Scientist: What surface of the target does this antibody Fv cover? The target is a bacterial DUF6883 domain-containing protein.

Its sequence is: MLLENANKAIIDIRKLRDYCLSKSHPRGKHKANVFEKVINLEAKDANKLKVLLYKAVNNSDAKFLTKDNFGSRYQIDFQIENNNKIATIRSLWIVRNEDGIPRLITCYVL

The starting Fv is: VH: EVQLVQSGAEVKKPGASVKVSCKASGYTFTSYQLYWVRQAPGQGLEWIGEILIQKDITNFNEKFKSRATLTVDTSTSTAYLELSSLRSEDTAVYYCARPREEYYWGQGTLVTVSS VL: DIQMTQSPSSLSASVGDRVTITCKASQNVGNYLAWFQQKPGKAPKGLIRSVSTLLSGVPSRFSGSGSGTDFTLTISSLQPEDFATYYCQQHNLQTWTFGQGTKVEIK

Predicted complex (target, then binder):
Amino acid sequence: MLLENANKAIIDIRKLRDYCLSKSHPRGKHKANVFEKVINLEAKDANKLKVLLYKAVNNSDAKFLTKDNFGSRYQIDFQIENNNKIATIRSLWIVRNEDGIPRLITCYVL
Amino acid sequence: EVQLVQSGAEVKKPGASVKVSCKASGYTFTSYQLYWVRQAPGQGLEWIGEILIQKDITNFNEKFKSRATLTVDTSTSTAYLELSSLRSEDTAVYYCARPREEYYWGQGTLVTVSS
Amino acid sequence: DIQMTQSPSSLSASVGDRVTITCKASQNVGNYLAWFQQKPGKAPKGLIRSVSTLLSGVPSRFSGSGSGTDFTLTISSLQPEDFATYYCQQHNLQTWTFGQGTKVEIK
Repeated sequence: MLLENANKAIIDIRKLRDYCLSKSHPRGKHKANVFEKVINLEAKDANKLKVLLYKAVNNSDAKFLTKDNFGSRYQIDFQIENNNKIATIRSLWIVRNEDGIPRLITCYVL
Repeated sequence: EVQLVQSGAEVKKPGASVKVSCKASGYTFTSYQLYWVRQAPGQGLEWIGEILIQKDITNFNEKFKSRATLTVDTSTSTAYLELSSLRSEDTAVYYCARPREEYYWGQGTLVTVSS
Repeated sequence: DIQMTQSPSSLSASVGDRVTITCKASQNVGNYLAWFQQKPGKAPKGLIRSVSTLLSGVPSRFSGSGSGTDFTLTISSLQPEDFATYYCQQHNLQTWTFGQGTKVEIK
């Protein structure tokens, strides 16, 4: 299914720069190492990854995972190419009950 | 009802530019992306690019990236494709389309490039 | 670039026949595969998205299947209005590529 309000999706750049792509973050460093090794994306590429995630949330089917008091959680997997390397990225989203707007939880290379 | 209405046919000389319009109605224009596709006479469909209107993000087929420009005017709910440095192989019907759950297509705009 | 190759390029079939059109991607496109129908002089019409999800208003005789690189559109019982050209389309890698088309002619 395609997410409603995908055009209004919210991505906090700090989740990308300071977590998913941060090789110094205690819990995010393993994601960051894989992003760099597999697809050559690093913390300086956070804006590039944000643009790719905006394209993905608008153009890709979402898989429903769970629902709770805060909202419904979805998975979107999509492929990208960077520097002649191809990877599949899993992104996790929450659609908040209060406004129905998708918000990026996290992403990582599969 | 969703409608995409395109500008009329155009005849151009090699080296010129063309600007095709696509006026949307029946939905919130900024809530969806638009993409552009062309079809040369007797040939298949070829994707040119897309625009994510709310975020102002464009994405192009590499073949067209240096010559194509996608813009919008949100006040008139109109998207534009401009293709520069035209040559005879650019002769085609140009379509705008709104993808996602359902696909809505404009009626097409014939662009003929001839000397 | 991902290339999409359809087979056959054209076919002739009788009303009531089962018609199968295949689409092969040059690399894995996941489930990001759609099918379109186009009649002469008309804009394309969406049939199927996400490999097998039938779009609104599309007759149930149309179905899609496959995964990865190999995909199939099936018309279980061909009708006179199914005379058209059919295109597969992928949107993996955030690029959009169409197959070359398959022309279905009714005998």

Colleague: It covers a helix, a neighbouring strand and nearby loops. The helix offers L52, Y54 and K55 for packing and ends at the polar N58 and N59, followed by S60 and D61. The strand includes D77 to E81, and the N-terminal loop supplies L2 and N7. All structures and outcomes here come from computation, with nothing measured experimentally. Antibody residues carry H: or L: for the heavy or light chain, numbered sequentially along each, and target residues have no prefix. Each mutant is compared with the parent, the best design so far.

Scientist: What happens with L:R49P, L:S50R and L:L93F?

Colleague: Computed binding goes down, so the parent stays. Framework residue L:R49 rests against L2 and forms a salt bridge with D61, and proline does neither. The new L:R50 in CDR-L2 replaces a hydrogen bond to D61 with a salt bridge, while L:F93 in CDR-L3 keeps Q79 and I80 and adds I86. These gains apparently fall short, though the edits cannot be judged separately.

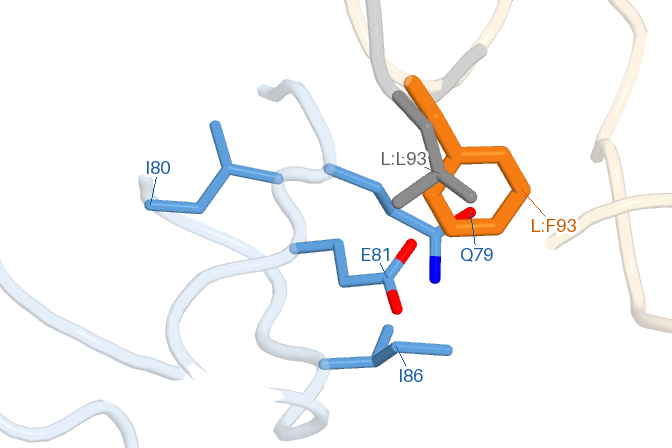
L:L93F beside Q79, I80, E81 and I86, with the old side chain gray, the new one orange and target residues blue. These views use one predicted model apiece and draw its polar contacts as dashes; the text follows the consensus of the predictions, so the two can differ.

Scientist: And H:R100Y with L:R49G?

Colleague: The pair is predicted to weaken binding greatly and is dropped. In CDR-H3, H:R100 hydrogen-bonds to the backbones of L3 and N58, whereas tyrosine bonds to D61. Glycine gives up the L:R49 contacts, and L:S50 loses its bond to D61. Removing two positive charges near that aspartate may be the cost.

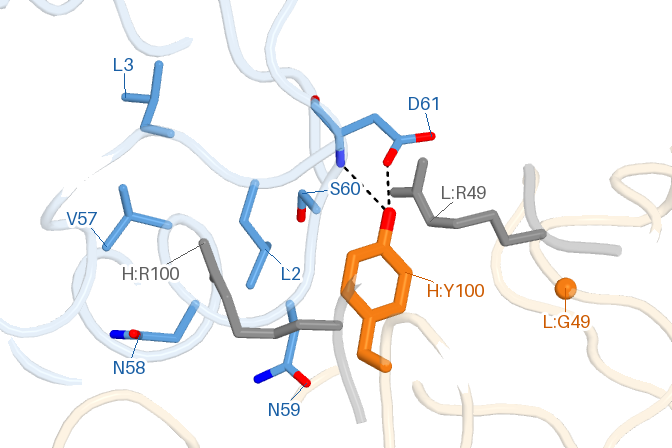
H:R100Y and L:R49G near L2, L3, N58 and D61.

Scientist: What about L:L93K and L:Q94L in CDR-L3?

Colleague: Computed binding goes down sharply, and the parent stands. There, L:L93 lies against Q79 and I80, and L:Q94 against L52 and K55. The mutant cannot be placed reliably on the target, so no new contacts are available to explain the drop.

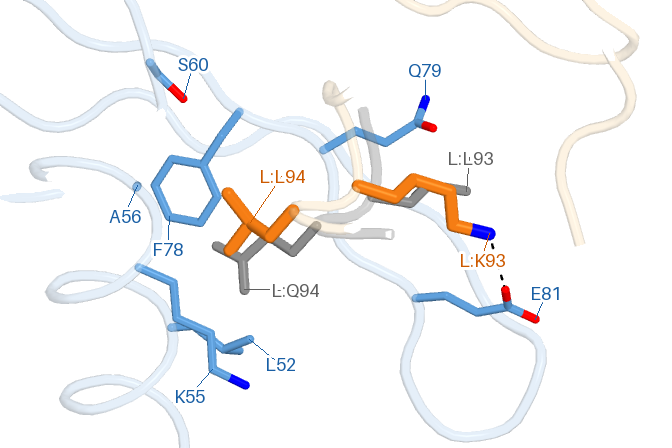
L:L93K and L:Q94L with L52, K55, F78 and Q79.

Scientist: How does H:E101I in CDR-H3 fare?

Colleague: It is predicted to weaken binding, so glutamate stays. Both side chains touch L2, and the contacts don't explain the difference.

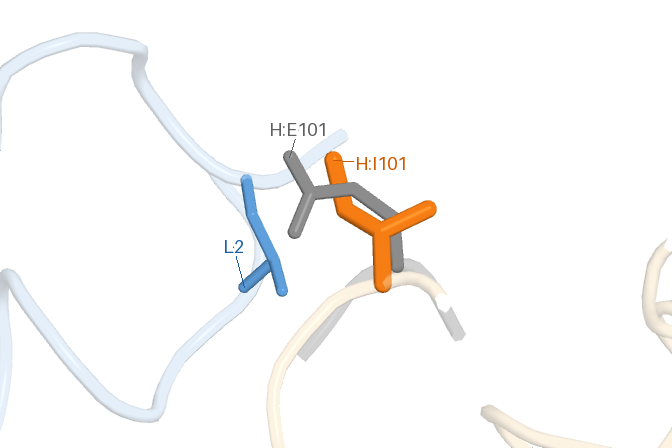
H:E101I next to target L2.

Scientist: What does L:Y32K do in CDR-L1?

Colleague: Computed binding goes up, and this mutant becomes the parent. Tyrosine leans on S60 and bonds to the D77 backbone, while lysine hydrogen-bonds to S60. Elsewhere, H:L52 now meets N58, L:L93 meets E81 and L:W96 meets N59. A slimmer, flexible side chain may let the surrounding loops settle closer.

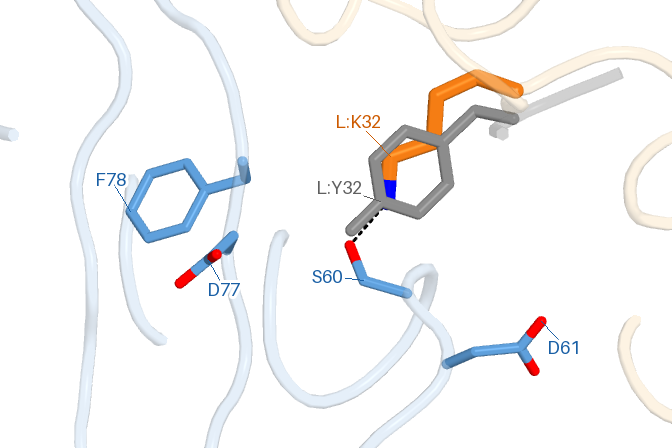
L:Y32K among S60, D61, D77 and F78.

Scientist: And L:S50P together with L:Q94H?

Colleague: They are predicted to weaken binding by a large margin, and neither is kept. Proline still touches D61 but lacks the hydroxyl that bonds to it. Histidine adds contact with A56 and F78 but loses glutamine's bond to the L52 backbone. Those bonds may matter more than the extra packing, although others form elsewhere.

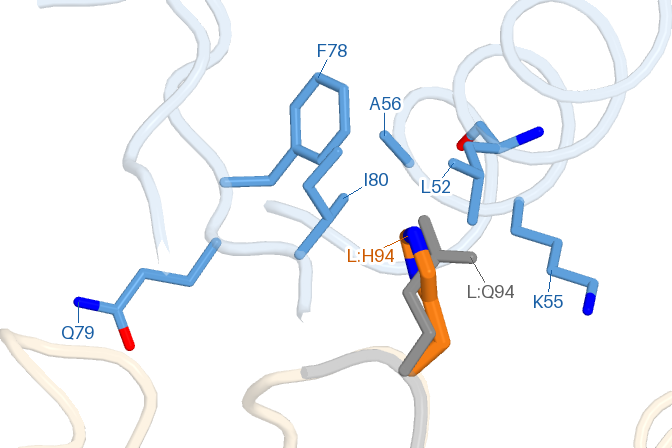
L:Q94H near L52, K55, A56 and F78.

Scientist: What comes of H:Q54E, L:S52T and L:L93P?

Colleague: Together they are predicted to strengthen binding, and all three pass into the parent. In CDR-H2, H:E54 gives up contact with K8 but gains a hydrogen bond to N7. Where L:L93 lies along Q79, I80, E81 and I86, proline sits between helix and strand, against L52, K55, A56 and F78. Its compact ring plausibly suits that largely nonpolar patch. L:G30 and L:K32 also gain bonds to the strand. L:T52 in CDR-L2, like the serine, makes no lasting contact. No single edit can take the credit.

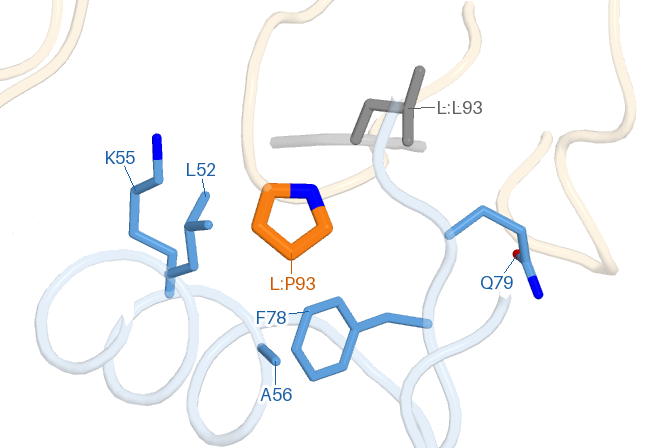
L:L93P near L52, K55, A56 and F78, with the old binder laid onto the new pose.

Scientist: How about H:L52Y and L:V29W?

Colleague: Computed binding goes up, making this the parent. In CDR-H2, tyrosine keeps leucine's contacts with Y54 and K55, reaches N58 and hydrogen-bonds to N59. In CDR-L1, valine only grazes Q79, whereas tryptophan spreads its broad ring over I80, E81 and I86. Either gain could offset the losses, which include the H:K55 bond to the A9 backbone and the H:I57 contact with V51.

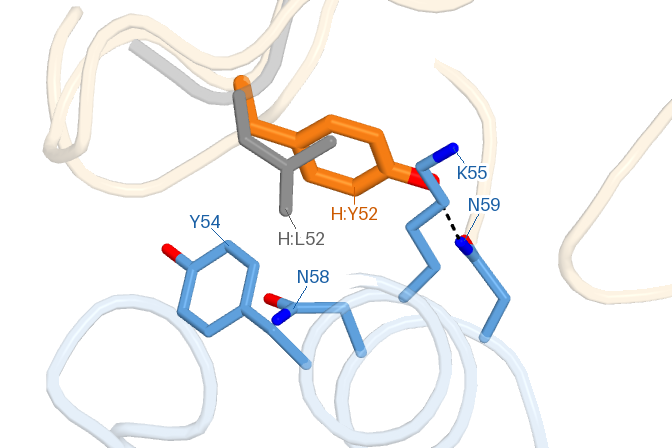
H:L52Y beside Y54, K55, N58 and N59.

Scientist: What about H:Q33Y, H:K55M and L:Q94L?

Colleague: This combination sends computed binding far down and is discarded. H:Y33 in CDR-H1 still bonds to N59, and H:M55 in CDR-H2 still touches Y54. Leucine, however, loses the I80 contact and the E81 backbone bond that L:Q94 makes in this parent. L:K32 and L:N92 lose their backbone bonds too, so a looser hold on the strand is a possible cause.

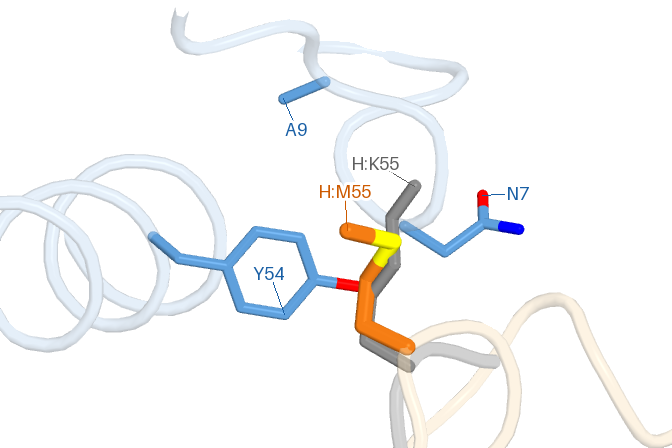
H:K55M near N7, A9 and Y54.

Scientist: And H:S31A in CDR-H1?

Colleague: Computed binding is essentially unchanged, and the parent keeps serine. Either residue only brushes N7, so the hydroxyl seems to add little.

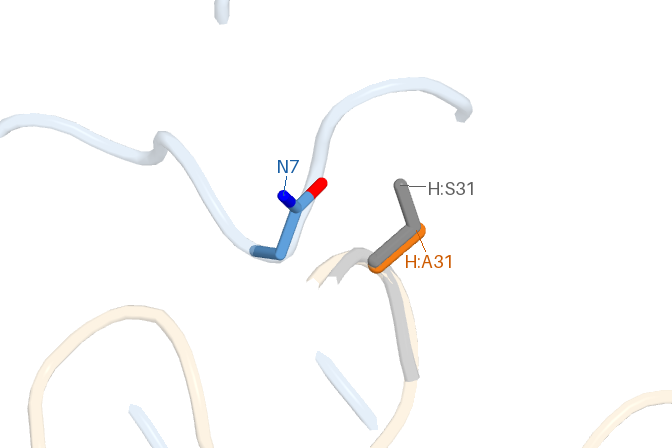
H:S31A next to N7.

Scientist: What does H:T58D do in CDR-H2?

Colleague: It leaves predicted binding about level and is not adopted. Threonine has no stable contact, and aspartate hardly reaches K55, probably too marginally for the opposite charges to help.

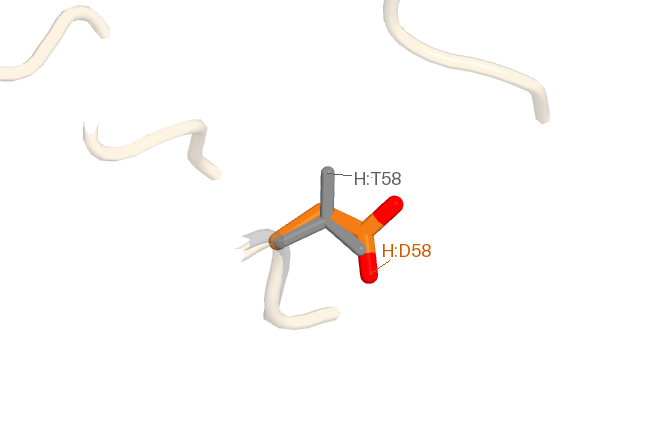
H:T58D, with no target residue close enough to draw.

Scientist: How do H:E54K and L:W96R fare?

Colleague: They are predicted to weaken binding severely, so the parent holds. Lysine touches N7 without glutamate's hydrogen bond. In CDR-L3, arginine bonds to N59 where tryptophan lies against it, and L:P93 loses L52 and I80. Added positive charge near K8 and K55, or loss of the ring's support, could be responsible.

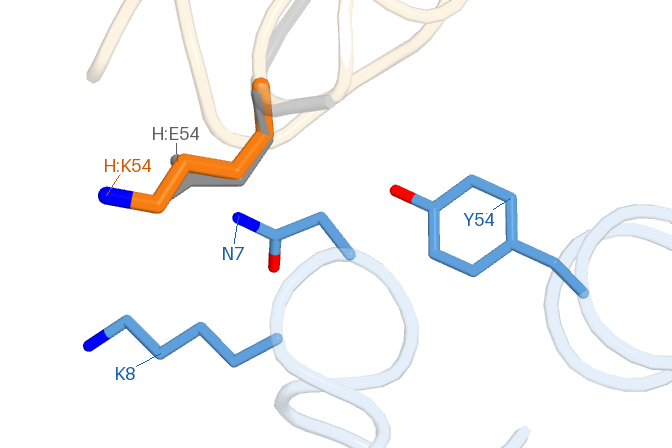
H:E54K near N7, K8 and Y54.

Scientist: What about the reversal H:Y52L?

Colleague: Computed binding stays about the same, and tyrosine remains in the parent. Leucine gives up N58 and N59, but H:K55 regains its A9 bond and H:I57 its V51 contact, apparently an even trade. This suggests that L:V29W supplies most of the gain from the earlier pair.

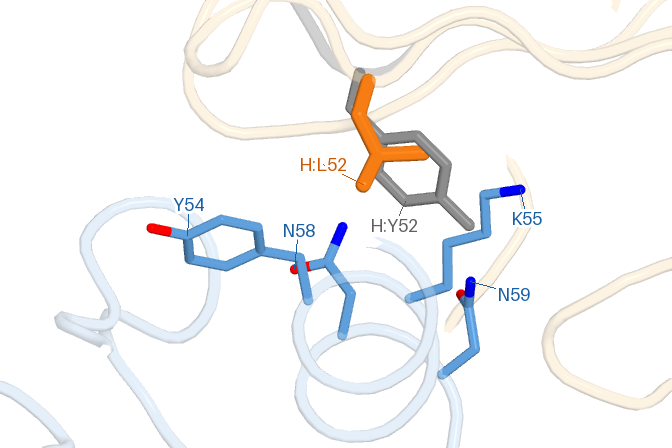
H:Y52L beside Y54, K55, N58 and N59.

Scientist: And H:Q33A with L:P93Y?

Colleague: Computed binding goes down, and both edits are left behind. Alanine cannot make glutamine's bond to N59. Tyrosine keeps L52 and I80 and bonds to the E81 backbone, but leaves K55, A56 and F78, while L:K32 and L:N92 lose their strand bonds. The missing N59 bond and a poorer fit for the larger ring may both contribute.

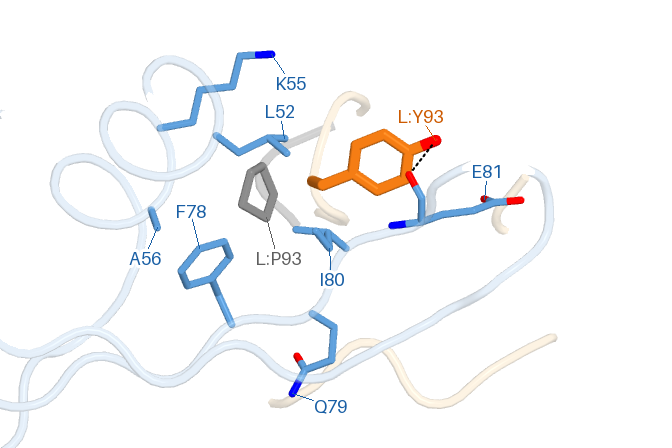
L:P93Y among L52, A56, F78, I80 and E81.

Scientist: What happens when H:S31A accompanies H:Y52R?

Colleague: That is predicted to weaken binding greatly, and the parent is retained. The modelled placement is too uncertain to read contacts from. Since H:S31A alone is neutral, arginine is the likely cause. Leucine and tyrosine both lie against Y54 and K55, where a positive charge might be repelled by the lysine.

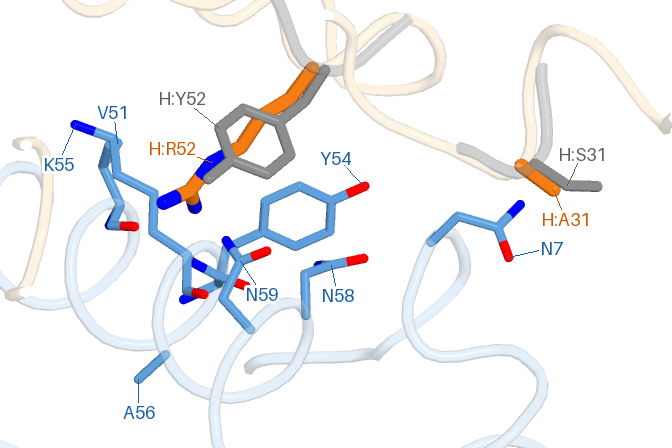
H:Y52R and H:S31A near N7, Y54, K55 and N59, with the mutant laid onto the parent's pose.

Scientist: What does H:K55I do?

Colleague: Computed binding goes down, so lysine stays. Both residues touch Y54, but with isoleucine H:I57 loses Y54, H:Y52 loses N58, and L:K32 shifts from S60 to N59. The replacement may disturb how CDR-H2 sits on the helix.

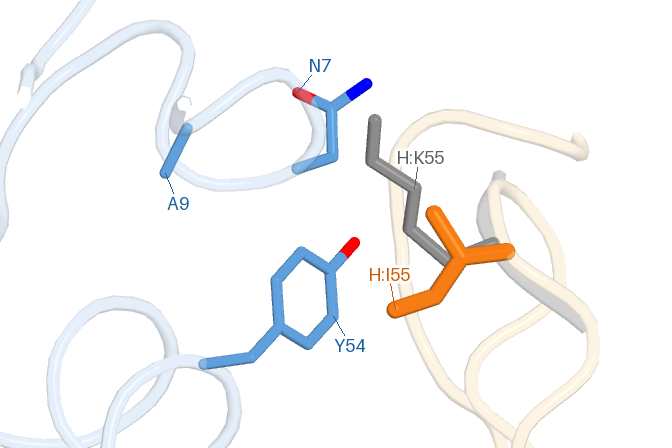
H:K55I near N7, A9 and Y54.

Scientist: Which design is best overall?

Colleague: The current parent, carrying H:L52Y, H:Q54E, L:V29W, L:Y32K, L:S52T and L:L93P. Its computed binding is far above that of the starting Fv, and its interface is modelled with confidence.

Its sequence is: VH: EVQLVQSGAEVKKPGASVKVSCKASGYTFTSYQLYWVRQAPGQGLEWIGEIYIEKDITNFNEKFKSRATLTVDTSTSTAYLELSSLRSEDTAVYYCARPREEYYWGQGTLVTVSS VL: DIQMTQSPSSLSASVGDRVTITCKASQNWGNKLAWFQQKPGKAPKGLIRSVTTLLSGVPSRFSGSGSGTDFTLTISSLQPEDFATYYCQQHNPQTWTFGQGTKVEIK

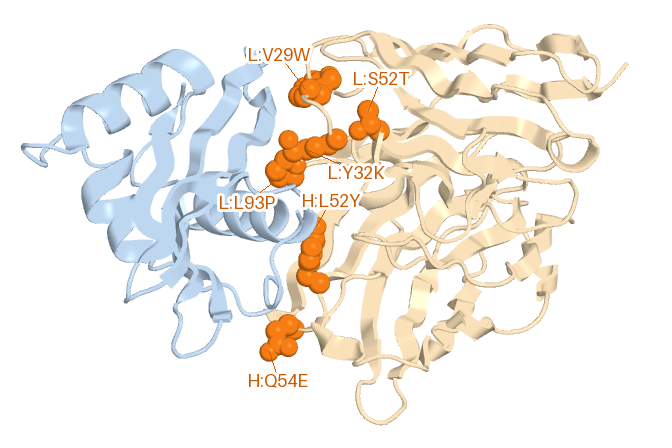
The whole final complex, with the target pale blue, the binder pale orange and side chains that differ from the start as orange spheres.

Scientist: So what does this target want from a binder?

Colleague: The predictions favor a light chain fitted closely to the strand. The clearest support is for lysine at L:32, by S60 and the D77 backbone, and a broad tryptophan at L:29, over I80 and I86. Compact proline at L:93, between helix and strand, and glutamate at H:54, bonding to N7, are favored as part of a group.

They also favor keeping the polar anchors: H:Q33 at N59, H:R100 at the L3 and N58 backbones, L:R49 and L:S50 at D61, and L:Q94 at the E81 backbone, along with the L:W96 ring against N59. That evidence comes from combined edits, so each residue's share is uncertain. H:52 accepts leucine or tyrosine against the helix, and the peripheral H:31 and H:58 tolerate the edits tried.

The predictions argue against arginine at H:52, isoleucine in place of H:K55 or H:E101, and giving up hydrogen bonds to the target backbone merely for a more hydrophobic side chain.